Scientist: The target is small ribosomal subunit protein uS8c from Chloroparvula.

Target sequence: MAKQKSPRHRRAVTSDAVADMMAQIQNGLLARRHSISINRTRVTTQVANLLLREGFIEAIVSPAPTSNVFALVLKYKANGAPAITGLQRISHPGLRVYVGAKELPRVLDGMGLVLLSTPLGVLNNYQARSSGVGGEVLGCFW

Starting minibinder: MTAEEKKEALARYLRENGLADQIEIVERIFQAAKARGYTEQDLKELMDELMQLYQDYVEAERQ

Backbone model:
């Protein structure tokens, strides 16, 4: 059974920024942290801004825009429960999931905040629908 | 120290380190958390984590 963890089985480092960010968020929420540090990339910045816009996080703290990290201030409700109650990565290097613009309402209804990689950047499901674009489904938050 | 005192200490730290623009952000975070019903202990911990975050930032920028 030694499908041996050979050196060649690498996660797709360049495409894993969203997965790493989602894992950091999940771990931070489980540990009840008030903030977490995220590696700054174009994609993680776009995801952070979507989470902020939708009320899933309290703030993004980035004192120096040239820094290679920024922090997310996590949000908790009065009862102590996190504002992000769940999250799931959908596309990964072994299986990419795409949805066309016309399929968005049917496929993504009820999945919460859905992140799509589109020609227009990283959008949520409502932005993608209103812009008439589809894309790769990166993951979702609820 | 109270959570309010910790917030004021963080504000002084930010001002002293050229990050005065961050004070409004910290205030908004504090008031939003308080409005959501964070306990005094939770507010203290939030301020402590923000202080550590900014201290790490300042240290990194010196290098």

Colleague: All structures and binding effects here are computed rather than measured.

Scientist: What does Y57M do in the binder's third helix?

Colleague: Predicted affinity increases greatly, so M57 is carried forward. The tyrosine lies against the target's loop residues P63, A64 and S67. Methionine keeps P63 and reaches V61 and F70 in the target's strands. In this version of the binder, its flexible side chain may cover nonpolar surface that is otherwise underused.

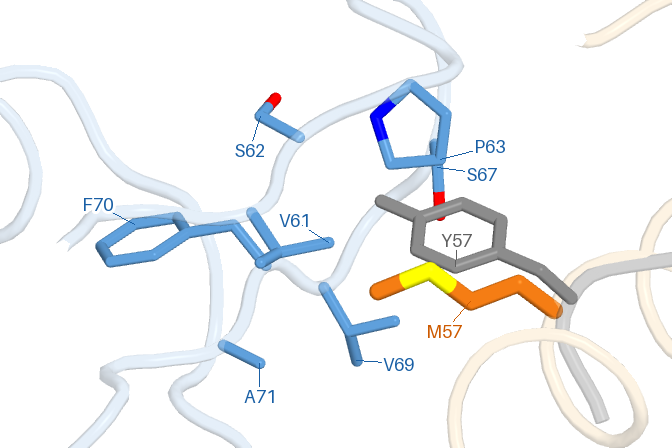
Y57M is shown with the old side chain gray, the new one orange and target residues, including V61, P63 and F70, blue. The close-ups each come from a single predicted structure, whose polar contacts are dashed; the text follows the consensus of the predictions, so the two can differ.

Scientist: And R36Y, in the second helix?

Colleague: Computed binding goes down sharply, and R36 stays. Arginine forms a salt bridge with target E58 and rests against target K75, despite their like charges. The mutant cannot be placed reliably on the target, so loss of the charge pair is only a plausible explanation.

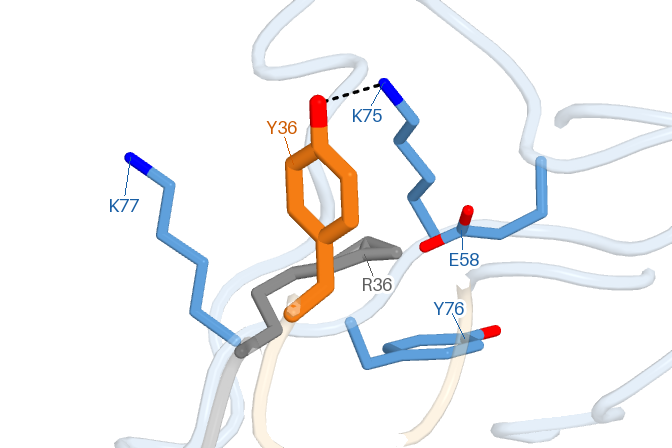
R36Y is shown with target E58, K75, Y76 and K77.

Scientist: How does L46F fare in the third helix?

Colleague: The modelled interaction gets much weaker. Leucine sits against target H34, whereas the phenylalanine mutant has no dependable bound arrangement. The larger, rigid ring may fit this spot poorly.

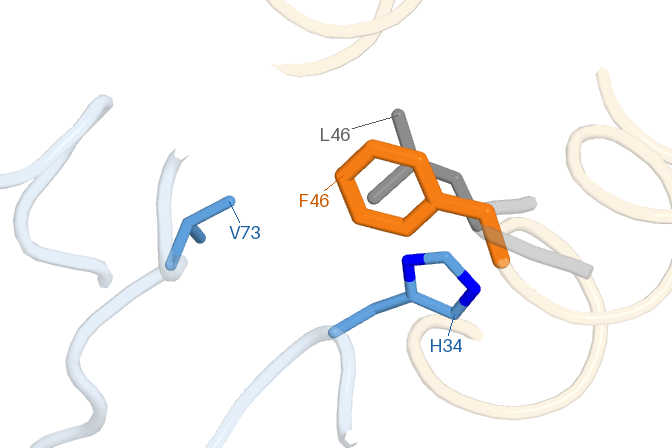
L46F appears beside target H34 and V73.

Scientist: What about a smaller side chain there, L46V?

Colleague: Predicted binding is again far weaker, and the binder's placement is uncertain. Valine may be too short to meet target H34 as leucine does. Both replacements are hydrophobic, which suggests that size and shape matter here. L46 is kept.

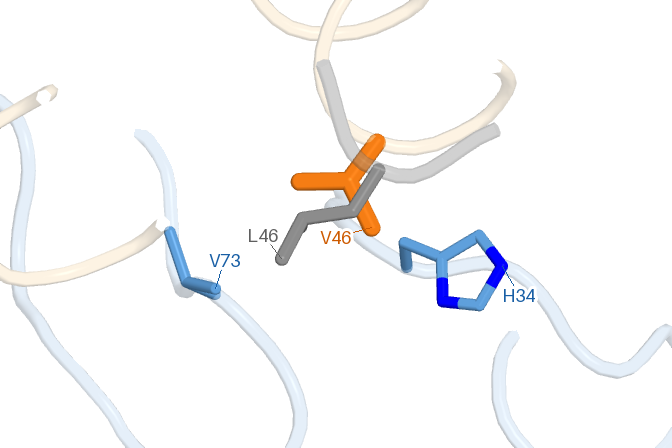
L46V appears beside target H34 and V73.

Scientist: Further along that helix, what happens with L53F?

Colleague: Computed binding goes up markedly, making this the best design so far. Leucine touches target V61 and A71. Phenylalanine keeps both and adds P63, V69 and F70, so its broad ring probably covers this nonpolar patch more fully. Elsewhere, binder D42 comes against target H34, and binder E45 hydrogen-bonds to that histidine. Binder I29 loses contact with target E58, and binder M57 with target V61.

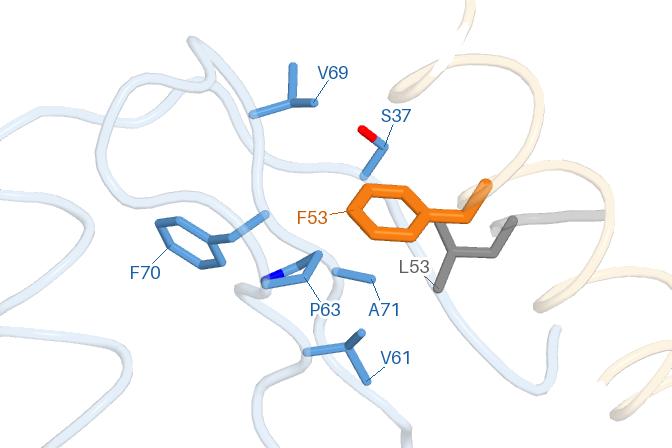
L53F is shown among target S37, V61, P63, V69, F70 and A71.

Scientist: With F53 in place, what does restoring the tyrosine, M57Y, do?

Colleague: Predicted binding is stronger, and this becomes the best design so far. Either side chain at 57 now contacts just target P63, but with tyrosine, binder Q22 gains a hydrogen bond to the backbone of target S62, and binder F53 reaches target S37. A backbone hydrogen bond between binder R36 and target A78 is lost. Methionine's earlier advantage may have vanished because F53 now covers target V61 and F70: a substitution's value can depend on its neighbours.

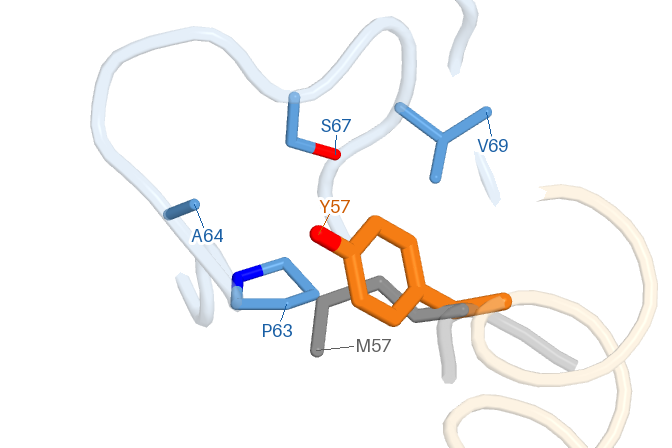
M57Y is shown near target P63, A64, S67 and V69.

Scientist: What comes of I25L in the second helix?

Colleague: Predicted affinity is essentially unchanged, so I25 remains. Isoleucine only grazes target I60 and V61, while leucine makes fuller contact with V61. That contact alone brings no evident benefit.

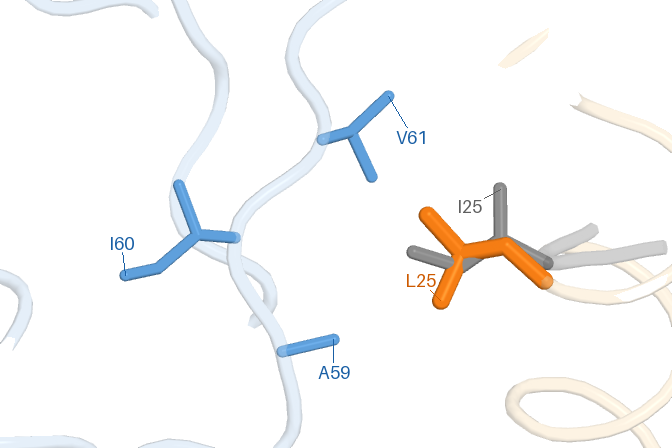
I25L is drawn with target A59, I60 and V61.

Scientist: How about R36Q, in the same helix?

Colleague: The modelled interaction gets weaker, and arginine is retained. Glutamine hydrogen-bonds to target E58, but gives up the salt bridge and arginine's contacts with target K75, Y76 and K77. Binder Y38 also loses its packing and hydrogen bond with target Y76. A shorter, neutral side chain apparently does only part of arginine's job.

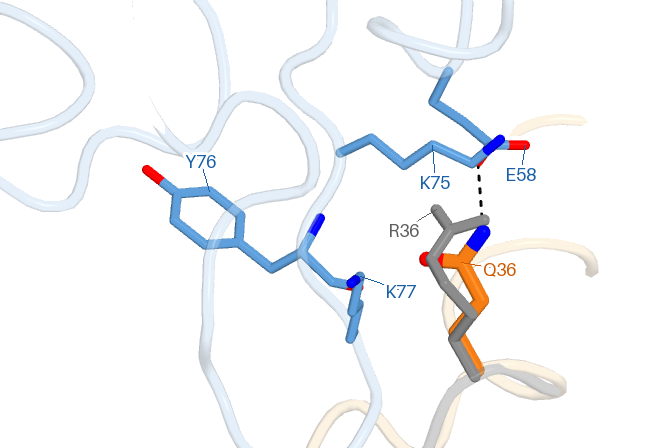
R36Q is drawn with target E58, K75, Y76 and K77.

Scientist: What is the effect of T39S, in the loop between those helices?

Colleague: Computed binding holds about level, and T39 stays. Neither threonine nor serine makes lasting contact with the target, which probably explains why removing a methyl group matters so little.

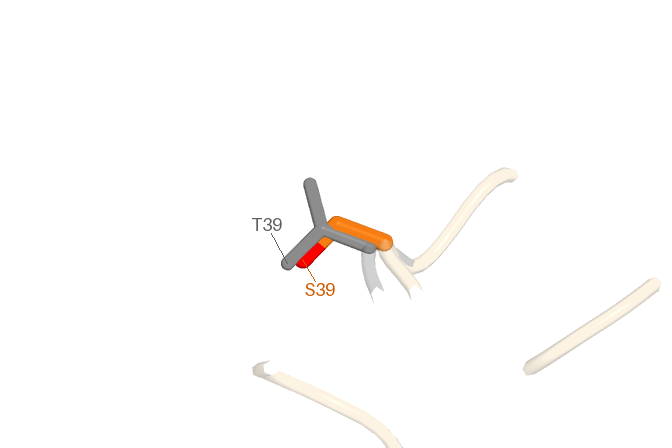
T39S is shown with no target residue near enough to draw.

Scientist: And L50I in the third helix?

Colleague: There is no real change in predicted binding, so L50 is kept. Leucine brushes target S35 and V73, and isoleucine brushes only S35. Such marginal contacts seem to tolerate a swap between similar hydrophobic side chains.

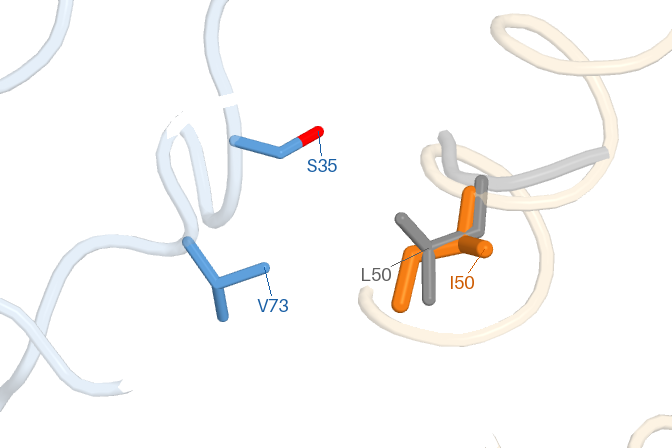
L50I appears near target S35 and V73.

Scientist: Next door, what does E49Q do?

Colleague: Predicted affinity stays about the same, and the design keeps E49. Glutamine loses the salt bridge to target R33 and the hydrogen bond to the side chain of target S35, while binder E45 loses its bond to target H34. Like glutamate, though, it lies against target R33 and H34 and hydrogen-bonds to the backbone of H34 and S35. Those shared contacts appear to matter more than the charge.

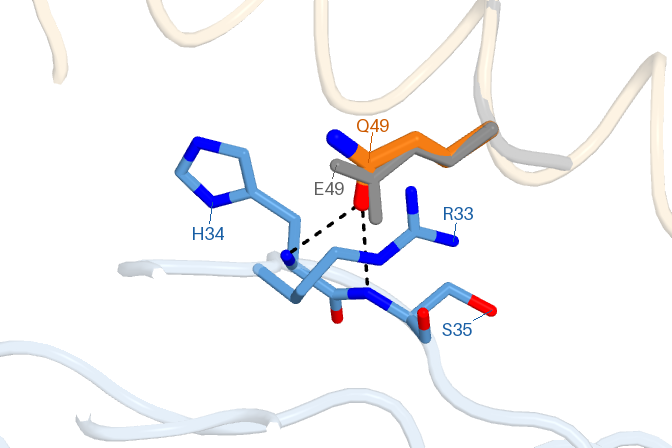
E49Q is shown beside target R33, H34 and S35.

Scientist: How does the Q22W mutant, in the second helix, compare?

Colleague: Its computed binding goes down steeply. Glutamine hydrogen-bonds to the backbone of target S62 and touches target P63. Tryptophan does both and adds packing against target V61 and S62. Binder R36 regains its backbone bond to target A78, while binder F53 loses target S37. These contacts do not explain so large a drop.

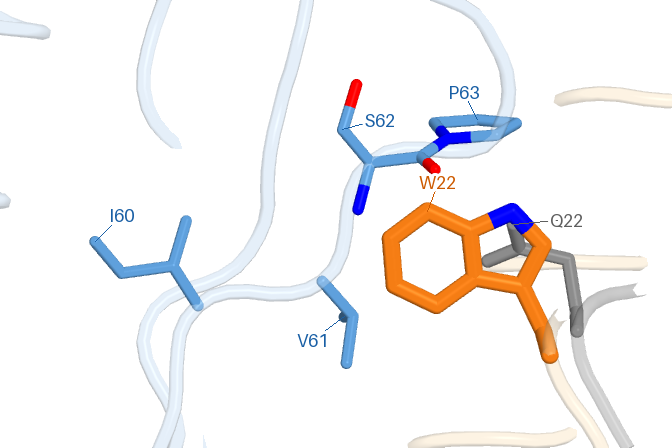
Q22W is drawn with target I60, V61, S62 and P63.

Scientist: And Q22V at that position?

Colleague: Predicted affinity decreases greatly here too, so Q22 stays. Valine's side chain cannot donate a hydrogen bond to target S62, but the modelled complex is too uncertain to assign a cause. Given the tryptophan result, that bond alone cannot account for the preference for glutamine.

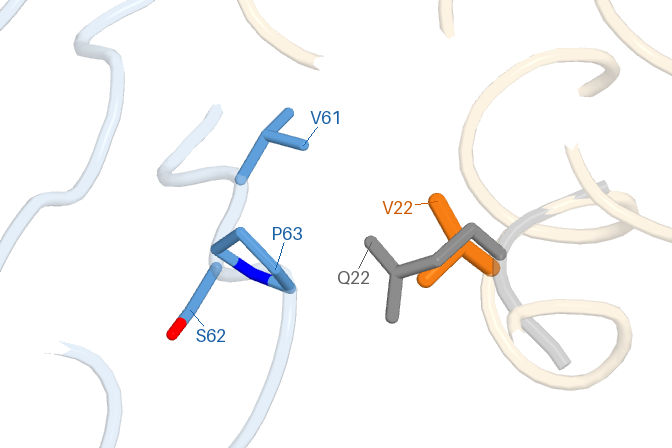
Q22V is drawn with target V61, S62 and P63.

Scientist: Back in the third helix, what about E49F?

Colleague: Predicted binding is much weaker, and the substitution is dropped. The ring settles against target S35, I36 and A71, abandoning R33 and H34, and cannot make glutamate's hydrogen bonds. Nearby contacts shift too: binder Y38's hydrogen bond moves from the backbone of target Y76 to that of L74, and binder F53 loses target S37. Since glutamine is tolerated, position 49 probably needs a polar group that can bond to the target's backbone.

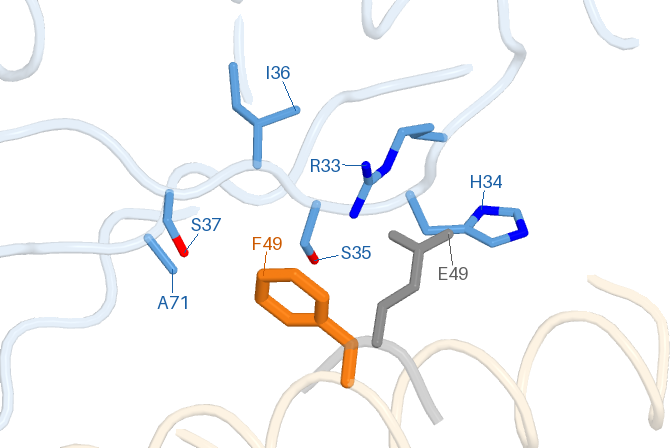
E49F is shown with target residues including R33, H34, S35, I36 and A71.

Scientist: What happens with F53V, one turn along?

Colleague: The modelled interaction gets far weaker, so F53 remains. Of the whole target patch under the ring, valine reaches only A71. Binder Q22 also loses target S62 and P63, and binder E45 its bond to target H34, although binder Y57 gains target A64. Together with the leucine comparison, this suggests that a large side chain here helps seat the surrounding interface.

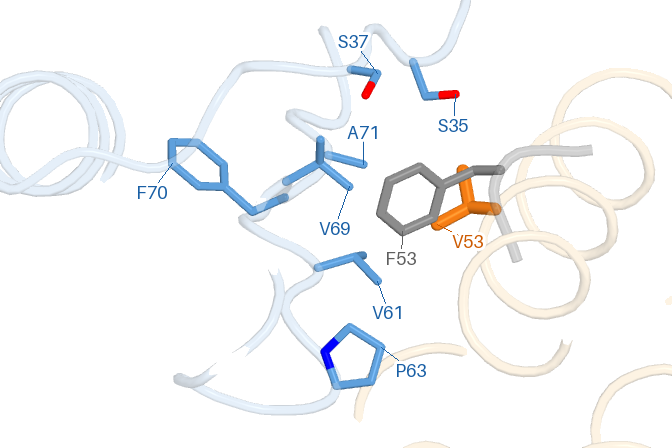
F53V appears among target residues including V61, P63, V69, F70 and A71.

Scientist: How does R36W fare in the second helix?

Colleague: Computed binding goes down a long way, leaving R36 in place. Tryptophan hydrogen-bonds to target E58 and touches target K75, but lacks the salt bridge and the contacts with target Y76 and K77. Binder A32 gains contact with target E58, while binder Y38 loses its bond to the backbone of target Y76. As with tyrosine and glutamine, the likely shortfall is arginine's combination of reach and positive charge.

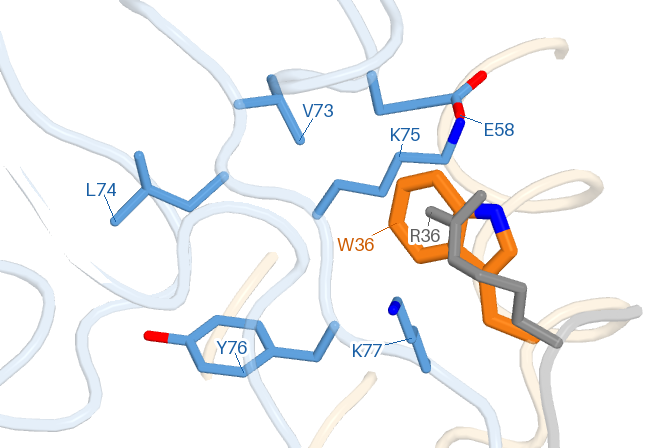
R36W is shown with target residues including E58, K75, Y76 and K77.

Scientist: And Y38W, in the loop that follows?

Colleague: Predicted affinity decreases sharply, and Y38 is kept. Both rings lie against target H34 and Y76, but tryptophan loses the hydrogen bond to Y76's backbone. That bond, presumably made by tyrosine's hydroxyl, may be the difference, and new packing between binder E45 and target H34 does not compensate.

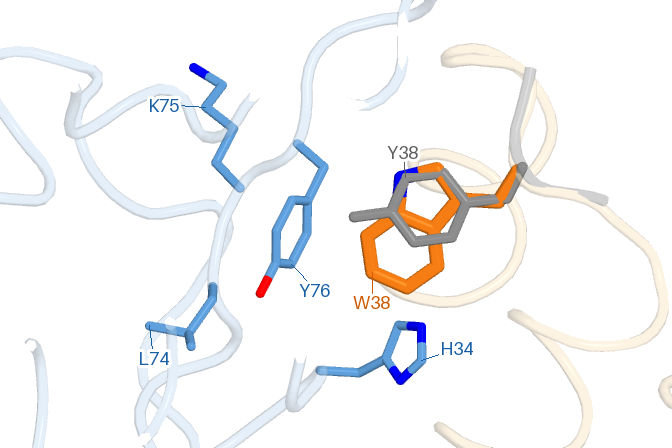
Y38W is drawn with target H34, L74, K75 and Y76.

Scientist: Which design is best overall?

Colleague: The one carrying L53F alone, since position 57 returns to tyrosine. Its predicted binding is far stronger than the starting design's, and its interface is modelled with confidence.

Its sequence: MTAEEKKEALARYLRENGLADQIEIVERIFQAAKARGYTEQDLKELMDELMQFYQDYVEAERQ

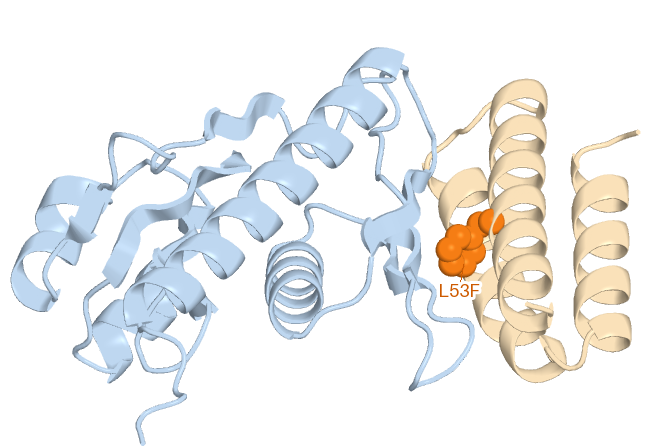
The whole complex is shown with the target pale blue, the binder pale orange and the L53F side chain as orange spheres.

Scientist: So what does this target want from a binder?

Colleague: The predictions favor a nonpolar centre flanked by specific polar contacts. Phenylalanine at binder position 53 covers the target patch of V61, P63, V69, F70 and A71. Binder Y54 and Y57 join it around target P63, with tyrosine preferred to methionine at 57 once F53 is present, and binder I29 covers target A59 and V73.

Around that centre, they favor arginine at 36 to pair with target E58, tyrosine at 38 to bond to the backbone of target Y76, and glutamine at 22 beside target S62. Near target H34, they favor leucine at 46, and glutamate or glutamine at 49 to bond to the backbone. Conservative substitutions at binder positions 25, 39 and 50 make little difference.

They argue against shrinking position 53, resizing 46, removing the charge at 36, putting valine at 22, or introducing bulkier aromatic rings at 22, 36, 38 or 49.